Designing a minibinder for a Microbacterium single-stranded DNA-binding protein

The surface covered by the binder was built mostly from beta strands, with exposed tryptophans set among small side chains and positively charged ones. It belonged to a single-stranded DNA-binding protein from Microbacterium.

Target sequence: MTDTITVAGTIATEPRLERTPTGVSVLKFRLASNLRKRDARTGEWVDLSTNWYAVSAYRRLAENAAQSLRKGTSVVVHGRLRIRDWESKDGQRGTSADLEADLLGSDLRFGTSVYTKNIRAVEPPREATPRHEPADDSPQRGAESGAADDWAAVGVGAGQTPF

Starting minibinder, 82 residues: GPALEQELKDMAEFMADQFVRRYGPGLDKQAAFDYFFAQFQQIGPEGAGYADPEANMPDFKNPQDMNRWFEREARERARRRQ

This is the structural model for those sequences.
């Protein structure tokens, strides 16, 4: 079982897109999450501490995030948390919070964004055999067009998403 | 390497910027940066990004007291390098 967590914070280092030796895209950055509480005496919000996470993302997510997010962007990350103990060559010891992102997006409480959907990443959902169906006008706009909105335009699937 | 050093500088600048916002313009931003950079450097490459850099900081009433504390910490770091 893998621990999962959702963290809102600020990208504090410039995300760098690299490739593993096997050619997989990897994006890495440091995420700072401020812990705050309201001072009961003054009613002011005060920062208590900062939690630091070493965030990684892979494959399509890494590539999309590299084009979308920069140092200074407020983000929400949902992913798999691993706590690692480490020891440096100088004998220093500490703990690392490694967060492998499954979902990553801008935190719209602090800014706006423009979304651009990836195009034709997947074969048509019908998985048509050569004579599976005459593809004349089966995907007629009337049959599914009313339910298939623009966010699914490239996919032209048989089913609608639940939202 | 150079990429790691830049990463630690970015983190230290983030903390220094945050402290200036928290404690006001009287805070010596460069002194804060130097303190946080040193804290993050002690971590080394494997732990880059974690040590609570505020764990040993006292509660300050004003930025001038914090600036004096940063100066004392800088002198201590210089002495330890001997």
């Amino acid at each position: 079982m893998t621990d999962t967590i959702t963290v809102a914070g600020t990208i504090a280092t410039e995300p760098r897109l690299e490739r593993t030796p096997t050619g997989v895209s990897v994006l890495k950055f440091r995420l700072a999450s401020n812990l705050r509480k309201r001072d009961a005496r003054t009613g002011e919000w005060v920062d208590l501490s900062t939690n630091w996470y070493a965030v990684s993302a892979y494959r399509r997510l890494a590539e999309n995030a590299a084009q979308s997010l920069r140092k200074g962007t407020s983000v929400v990350v949902h992913g798999r948390l691993r706590i690692r103990d480490w020891e440096s060559k100088d004998g220093q010891r500490g703990t690392s919070a490694d967060l492998e992102a499954d979902l990553l997006g801008s935190d719209l409480r602090f800014g706006t964004s423009v979304y651009t959907k990836n195009i034709r990443a997947v074969e048509p959902p019908r998985e048509a055999t050569p004579r599976h169906e005459p593809a004349d006008d089966s995907p007629q706009r009337g049959a599914e067009s009313g339910a298939a909105d623009d966010w699914a335009a490239v996919g032209v699937g048989a089913g609608q998403t639940p939202f | 390497g150079p990429a790691l050093e830049q990463e630690l500088k970015d983190m230290a600048e983030f903390m220094a910027d945050q402290f200036v916002r928290r404690y006001g313009p009287g805070l010596d931003k460069q002194a804060a940066f130097d303190y946080f950079f040193a804290q993050f450097q002690q971590i080394g490459p494997e732990g880059a990004g974690y040590a609570d850099p505020e764990a040993n900081m006292p509660d300050f009433k004003n930025p001038q007291d914090m600036n004096r504390w940063f100066e004392r910490e800088a002198r201590e770091r210089a002495r330890r390098r001997q």

No experiment stood behind the structures or binding outcomes described here; all were computed predictions.

In the starting model, binder helix 1 laid Met11, Phe14 and Met15 against target Trp52, joined by Phe40 from helix 2. Binder Glu7 and Asp10 formed salt bridges with target Arg30 and Lys71, respectively, while a binder loop reached target Trp86, Thr95 and Ser96. Each candidate was made from, and compared with, the parent sequence, meaning the best design up to that point.

(1) What M11Q with R22K did to predicted binding was weaken it greatly. Binder Met11 had rested against target Arg30 and Trp52, and binder Arg22 against target Asp47; afterwards the binder could not be placed reliably. A polar amide may have suited the tryptophan ring less than methionine did, but the two effects could not be separated. Neither substitution was kept.

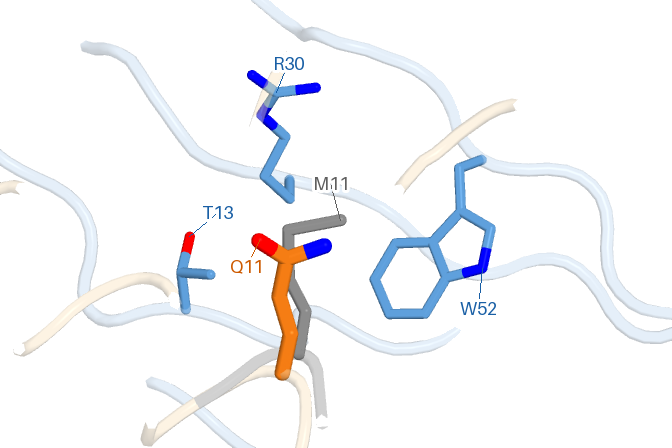
M11Q beside target Thr13, Arg30 and Trp52, with the old side chain gray, the new one orange and target residues blue. Throughout, dashed lines are the polar contacts of just the one model drawn; only those that persist from model to model count as bonds in the text.

(2) For the I43L and E54F candidate, the computed verdict was an impaired binder. In the binder loop, Ile43 had leaned on target Trp86, which leucine only grazed. Phe54 settled against target Leu48, where glutamate had made little contact, but binder Gln18 lost its hydrogen bond to target Thr50. The new hydrophobic contact apparently failed to repay these losses, and the pair was dropped.

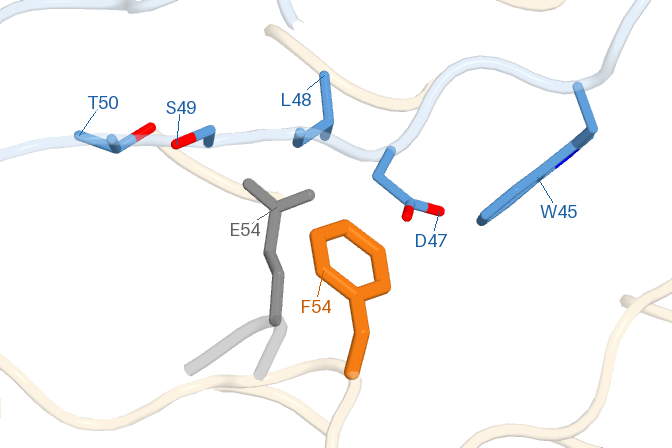
E54F with target Trp45, Asp47, Leu48, Ser49 and Thr50.

(3) A48L was, by prediction, probably a neutral change. Binder Ala48, in the loop, had scarcely reached target Arg30, whereas the longer leucine lay against it. Leucine can cover the hydrocarbon stem of arginine but offers nothing to its charge, which may explain why the added contact brought no gain. The parent sequence stayed.

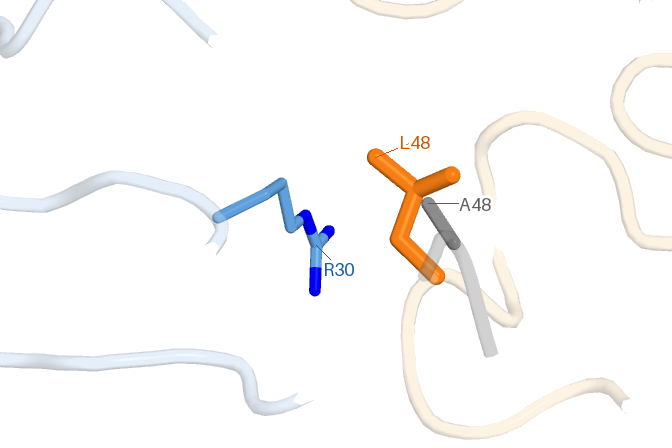
A48L next to target Arg30.

(4) Next came D10G with E46M, which hurt predicted binding badly. Binder Asp10 had contacted target Thr13 and paired with target Lys71, while binder Glu46 had only skimmed target Arg84, Trp86 and Ser96. No trustworthy complex emerged, and both substitutions were discarded. Glycine removes the charge and tends to loosen a helix, making D10G the likelier cause, though it was not tested alone.

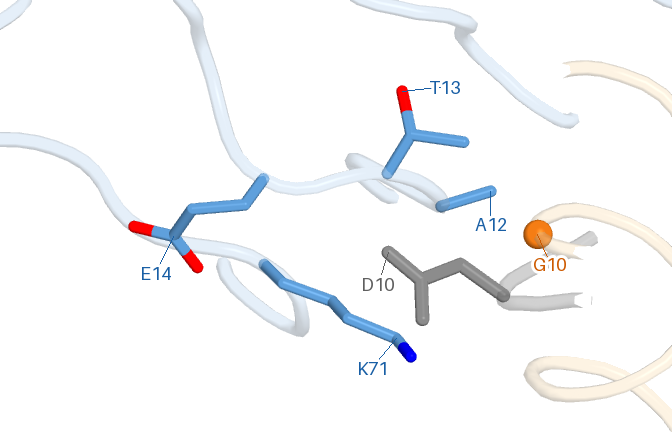
D10G with target Ala12, Thr13, Glu14 and Lys71.

(5) The sequence containing E46L was predicted to bind about as tightly as the parent sequence, and was not adopted. This binder loop position exchanged faint contacts with target Arg84, Trp86 and Ser96 for an equally faint one with target Arg30. The glutamate thus seemed dispensable, which strengthened the suspicion against D10G in the previous candidate.

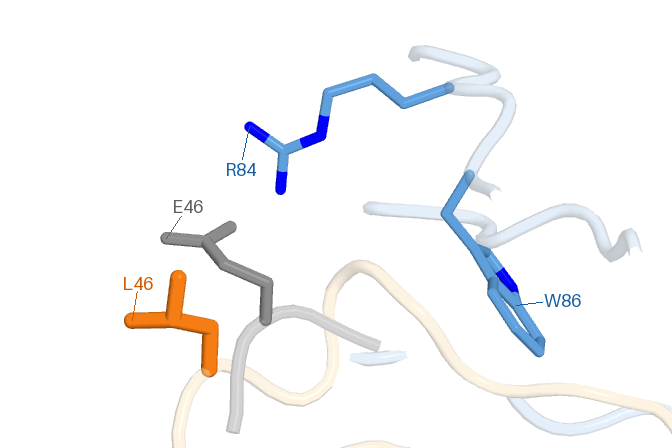
E46L near target Arg84 and Trp86.

(6) The effect of M15D on modelled binding was to weaken it severely. Binder Met15 had covered target Thr50 and Trp52, and with aspartate there the binder found no dependable position. A short, charged side chain is costly to strip of water, and an aromatic surface probably offered little in return. Methionine was retained.

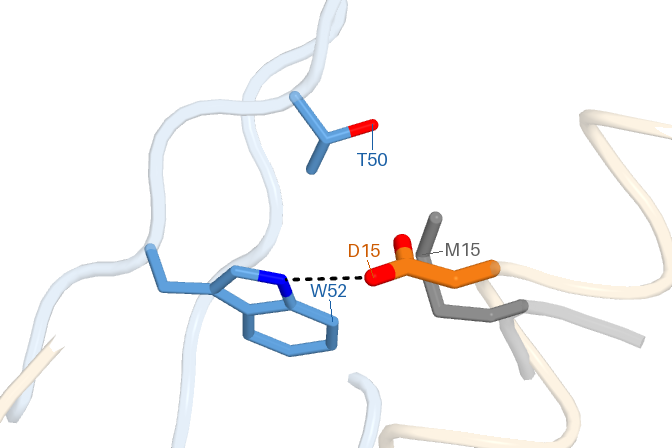
M15D facing target Thr50 and Trp52.

(7) On M11Y, the predicted verdict was a greatly impaired binder. Binder Met11 had fitted against target Arg30 and Trp52, but the tyrosine version gave no convincing arrangement and was rejected. Although aromatic rings often stack well on arginine and tryptophan, this site seemed to prefer a slender, flexible, nonpolar chain. That reading also fitted the earlier candidate containing glutamine here.

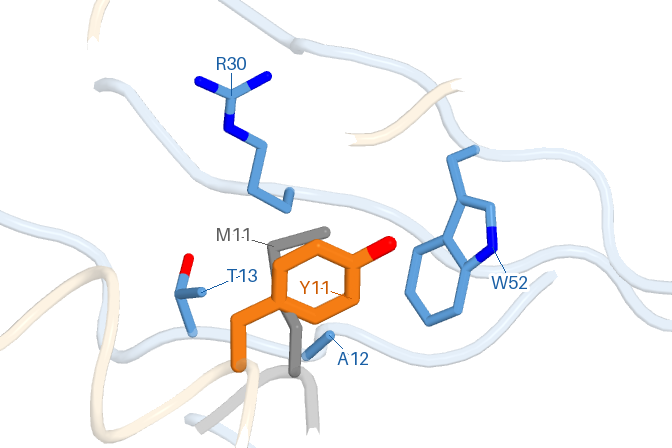
M11Y among target Ala12, Thr13, Arg30 and Trp52.

(8) Q18M went down as probably neutral for predicted binding. On binder helix 1, Gln18 had hydrogen-bonded to target Asn34 and Thr50; methionine gave up those bonds and rested on target Asp47. Either the packing compensated, or the bonds were worth little, as is common where water competes for them. Glutamine remained.

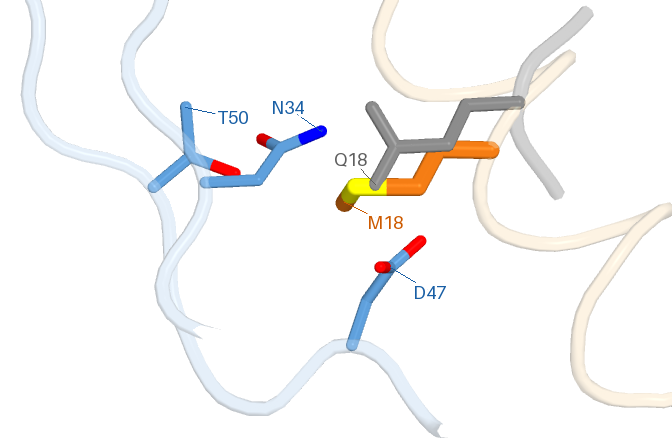
Q18M with target Asn34, Asp47 and Thr50.

(9) The next case combined M11Y with E54Q, and it hurt computed binding greatly. Binder Met11 had been seated on target Arg30 and Trp52, whereas binder Glu54 had merely brushed target Leu48, Ser49 and Thr50. The new complex was too uncertain to interpret. Since M11Y alone had done similar damage, E54Q evidently provided no rescue, and neither went forward.

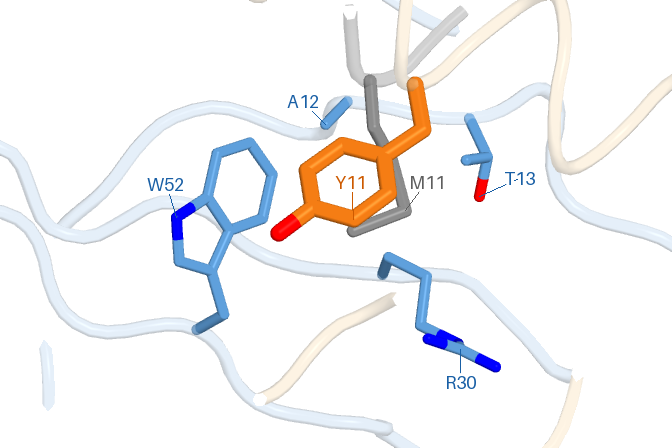
M11Y shown with target Ala12, Thr13, Arg30 and Trp52.

(10) The sequence containing R22Y bound with essentially unchanged predicted strength. Binder Arg22, on helix 1, had lain against target Asp47. Tyrosine instead contacted target Trp45 and Leu48 and hydrogen-bonded to the Trp45 backbone. These gains may simply have balanced the removal of a positive charge near an acidic residue. The parent sequence was kept.

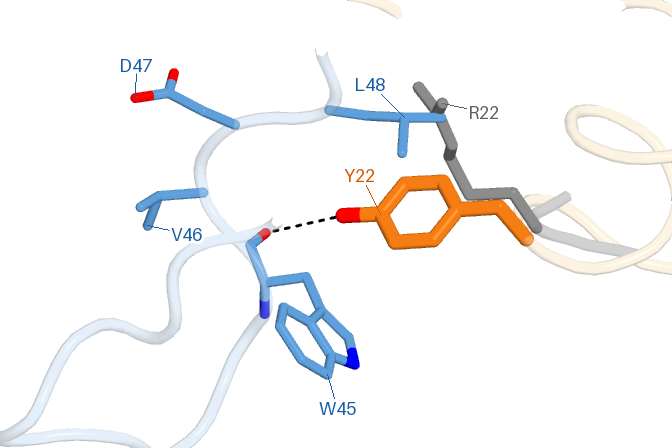
R22Y alongside target Trp45, Val46, Asp47 and Leu48.

(11) What G49A with A51N did to predicted binding was strengthen it, and both entered the parent sequence. Binder Ala51 had made no consistent contact, but Asn51 formed a backbone-to-backbone hydrogen bond with target Thr95. The light contacts of binder position 49 moved from target Arg30 and Trp52 to Trp86, Thr95 and Ser96. Elsewhere in the binder, Pro53 came to rest on target Trp52, Gln18 lost its bond to target Thr50, and Ile43 eased off target Trp86. The pair probably favored a different loop shape, though neither substitution could be credited alone.

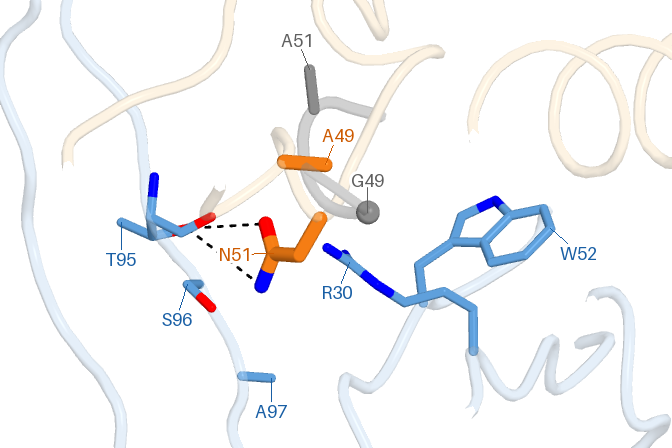
G49A and A51N with target Arg30, Trp52, Thr95, Ser96 and Ala97.

(12) For M15V, the modelled verdict was an equivalent binder, and it was not carried forward. Binder Met15 had covered target Thr50 and Trp52, whereas valine only just reached Trp52. The binder shifted, bringing its Phe19 onto target Leu48 and its Ile43 onto target Trp86, with a backbone hydrogen bond from its Glu46 to target Arg30. Binder Arg22 and Pro53 lost their packing on target Asp47 and Trp52. A smaller nonpolar residue could apparently be accommodated where aspartate could not.

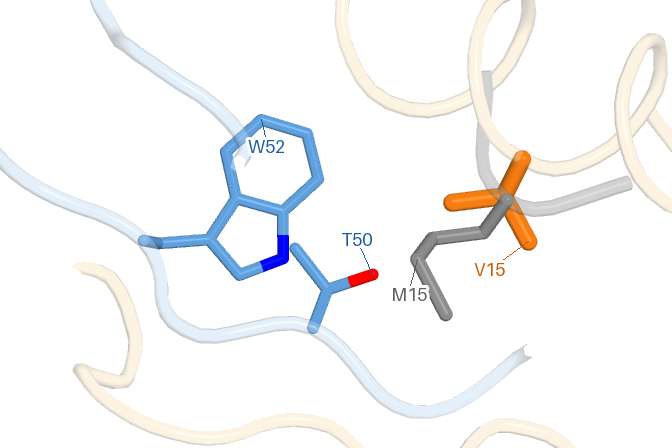
M15V beside target Thr50 and Trp52.

(13) E7P with E54Y was, by prediction, probably a much worse binder, and was set aside. Binder Glu7 had contacted target Thr13 and formed the salt bridge to target Arg30. Binder Glu54 by now lay against target Ser49 and hydrogen-bonded to the Thr50 backbone. With both replaced, no reliable binding geometry remained. Proline may have disturbed helix 1 as well as removing a charge, but the loop substitution could also have contributed.

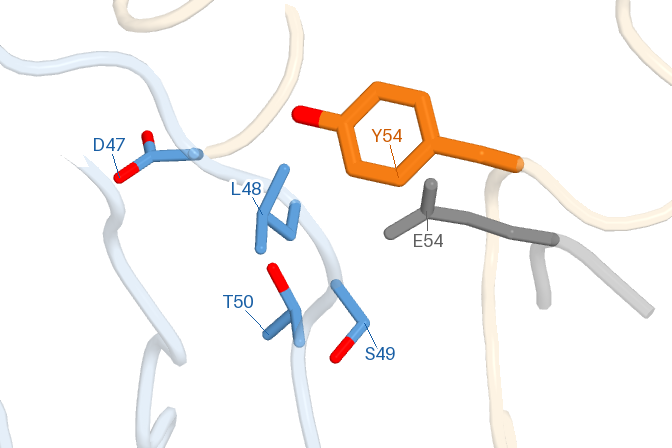
E54Y near target Asp47, Leu48, Ser49 and Thr50.

(14) Then came F14A, which hurt predicted binding severely. From helix 1, binder Phe14 had spanned target Thr10, Ala12, Ala32 and Trp52; the alanine version could not be positioned with any certainty. The small target residues presumably left a hollow beside the tryptophan that a phenyl ring filled and a methyl group could not. Phenylalanine stayed.

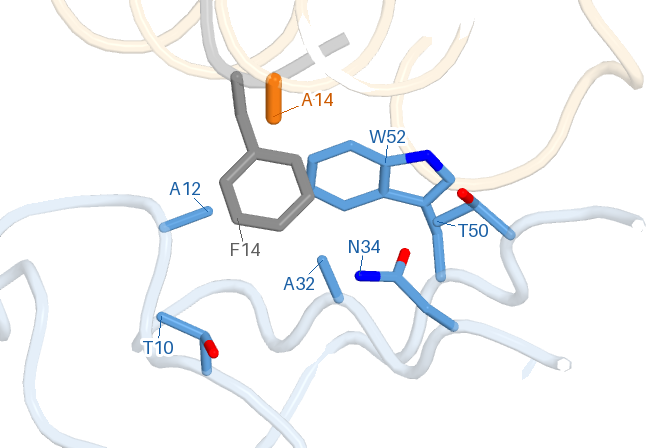
F14A with target Thr10, Ala12, Ala32 and Trp52.

(15) The sequence containing I43F and N51L was expected to bind far more loosely, and was rejected. Binder Phe43 pressed against target Trp86 and Gln92, where isoleucine had only brushed Trp86 and Ser88, and binder Tyr50 gained packing on target Ser96. However, binder Leu51 lacked the backbone bond to target Thr95 and merely grazed target Trp52. Asparagine adopts backbone angles that are awkward for leucine, so the loop may have lost its shape, although I43F could not be cleared of blame.

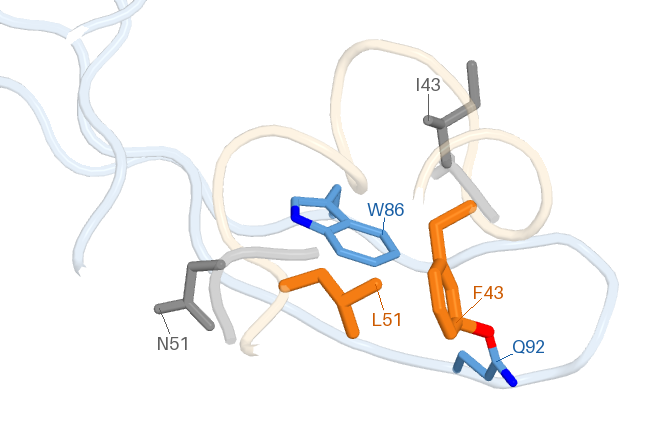
N51L and I43F with target Trp86 and Gln92, the old binder laid onto the new pose.

(16) The effect of Y50R on computed binding was to strengthen it, and it joined the parent sequence. Binder Tyr50 had made only glancing contact with target Trp86 and Thr95. Arginine lay against Trp86 and hydrogen-bonded to the backbone of target Arg93, while binder Asn51 gained packing on target Ser96. Arginine plausibly suited this spot because its flat, positive tip can both associate with an aromatic ring and donate hydrogen bonds to a carbonyl.

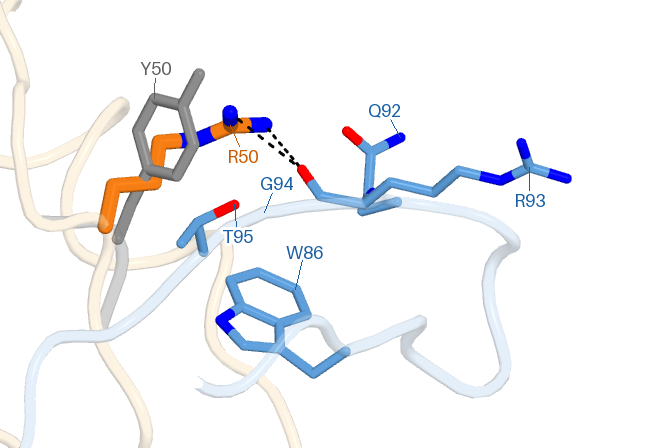
Y50R with target Trp86, Gln92, Arg93, Gly94 and Thr95.

(17) On D52N, the predicted verdict was an improved binder, and the substitution was kept. Both aspartate and asparagine at this binder loop position made only marginal contact with target Thr50, so the contacts did not explain the gain. Removing a negative charge may have altered the loop's preferred shape or its cost of shedding water.

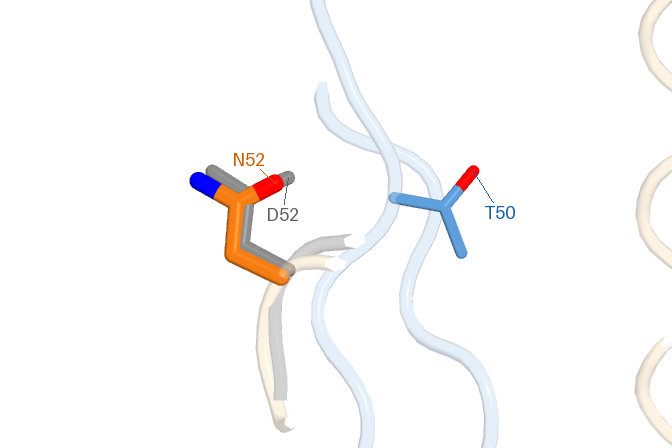
D52N next to target Thr50.

The best design overall was candidate 17, which carried G49A, Y50R, A51N and D52N and was predicted to bind far better than the starting minibinder.

Final sequence: GPALEQELKDMAEFMADQFVRRYGPGLDKQAAFDYFFAQFQQIGPEGAARNNPEANMPDFKNPQDMNRWFEREARERARRRQ

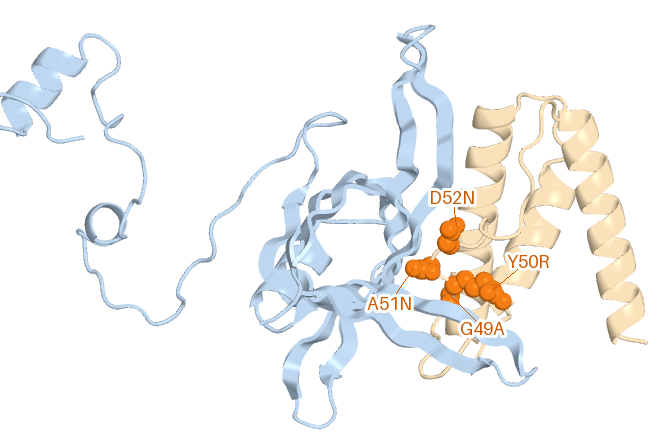
The whole final complex, with the target pale blue, the binder pale orange and side chains that differ from the start as orange spheres.

Taken together, the predictions favored a nonpolar cluster around target Trp52: a large ring at binder position 14, flexible methionine at 11, and methionine or valine at 15, accompanied by binder Phe40 and Pro53. They also favored keeping acidic residues at binder positions 7 and 10, opposite target Arg30 and Lys71, although that evidence came only from paired substitutions.

The predicted gains all arose in the binder loop. The favored version had Ala49, Arg50 against target Trp86 and the Arg93 backbone, and neutral asparagine at 52. Its Asn51 made backbone hydrogen bonds with target Trp52 and Thr95 in the final model. Binder positions 18, 22, 46 and 48 tolerated the single substitutions tried, but new packing alone was no assurance of improvement.

The predictions argued against aspartate at binder position 15, tyrosine at 11 and alanine at 14. With less certainty about the individual cause, they also disfavored glutamine at 11, proline or glycine in place of the salt-bridging acids of helix 1, and loop substitutions that sacrificed the backbone pairing with target Thr95.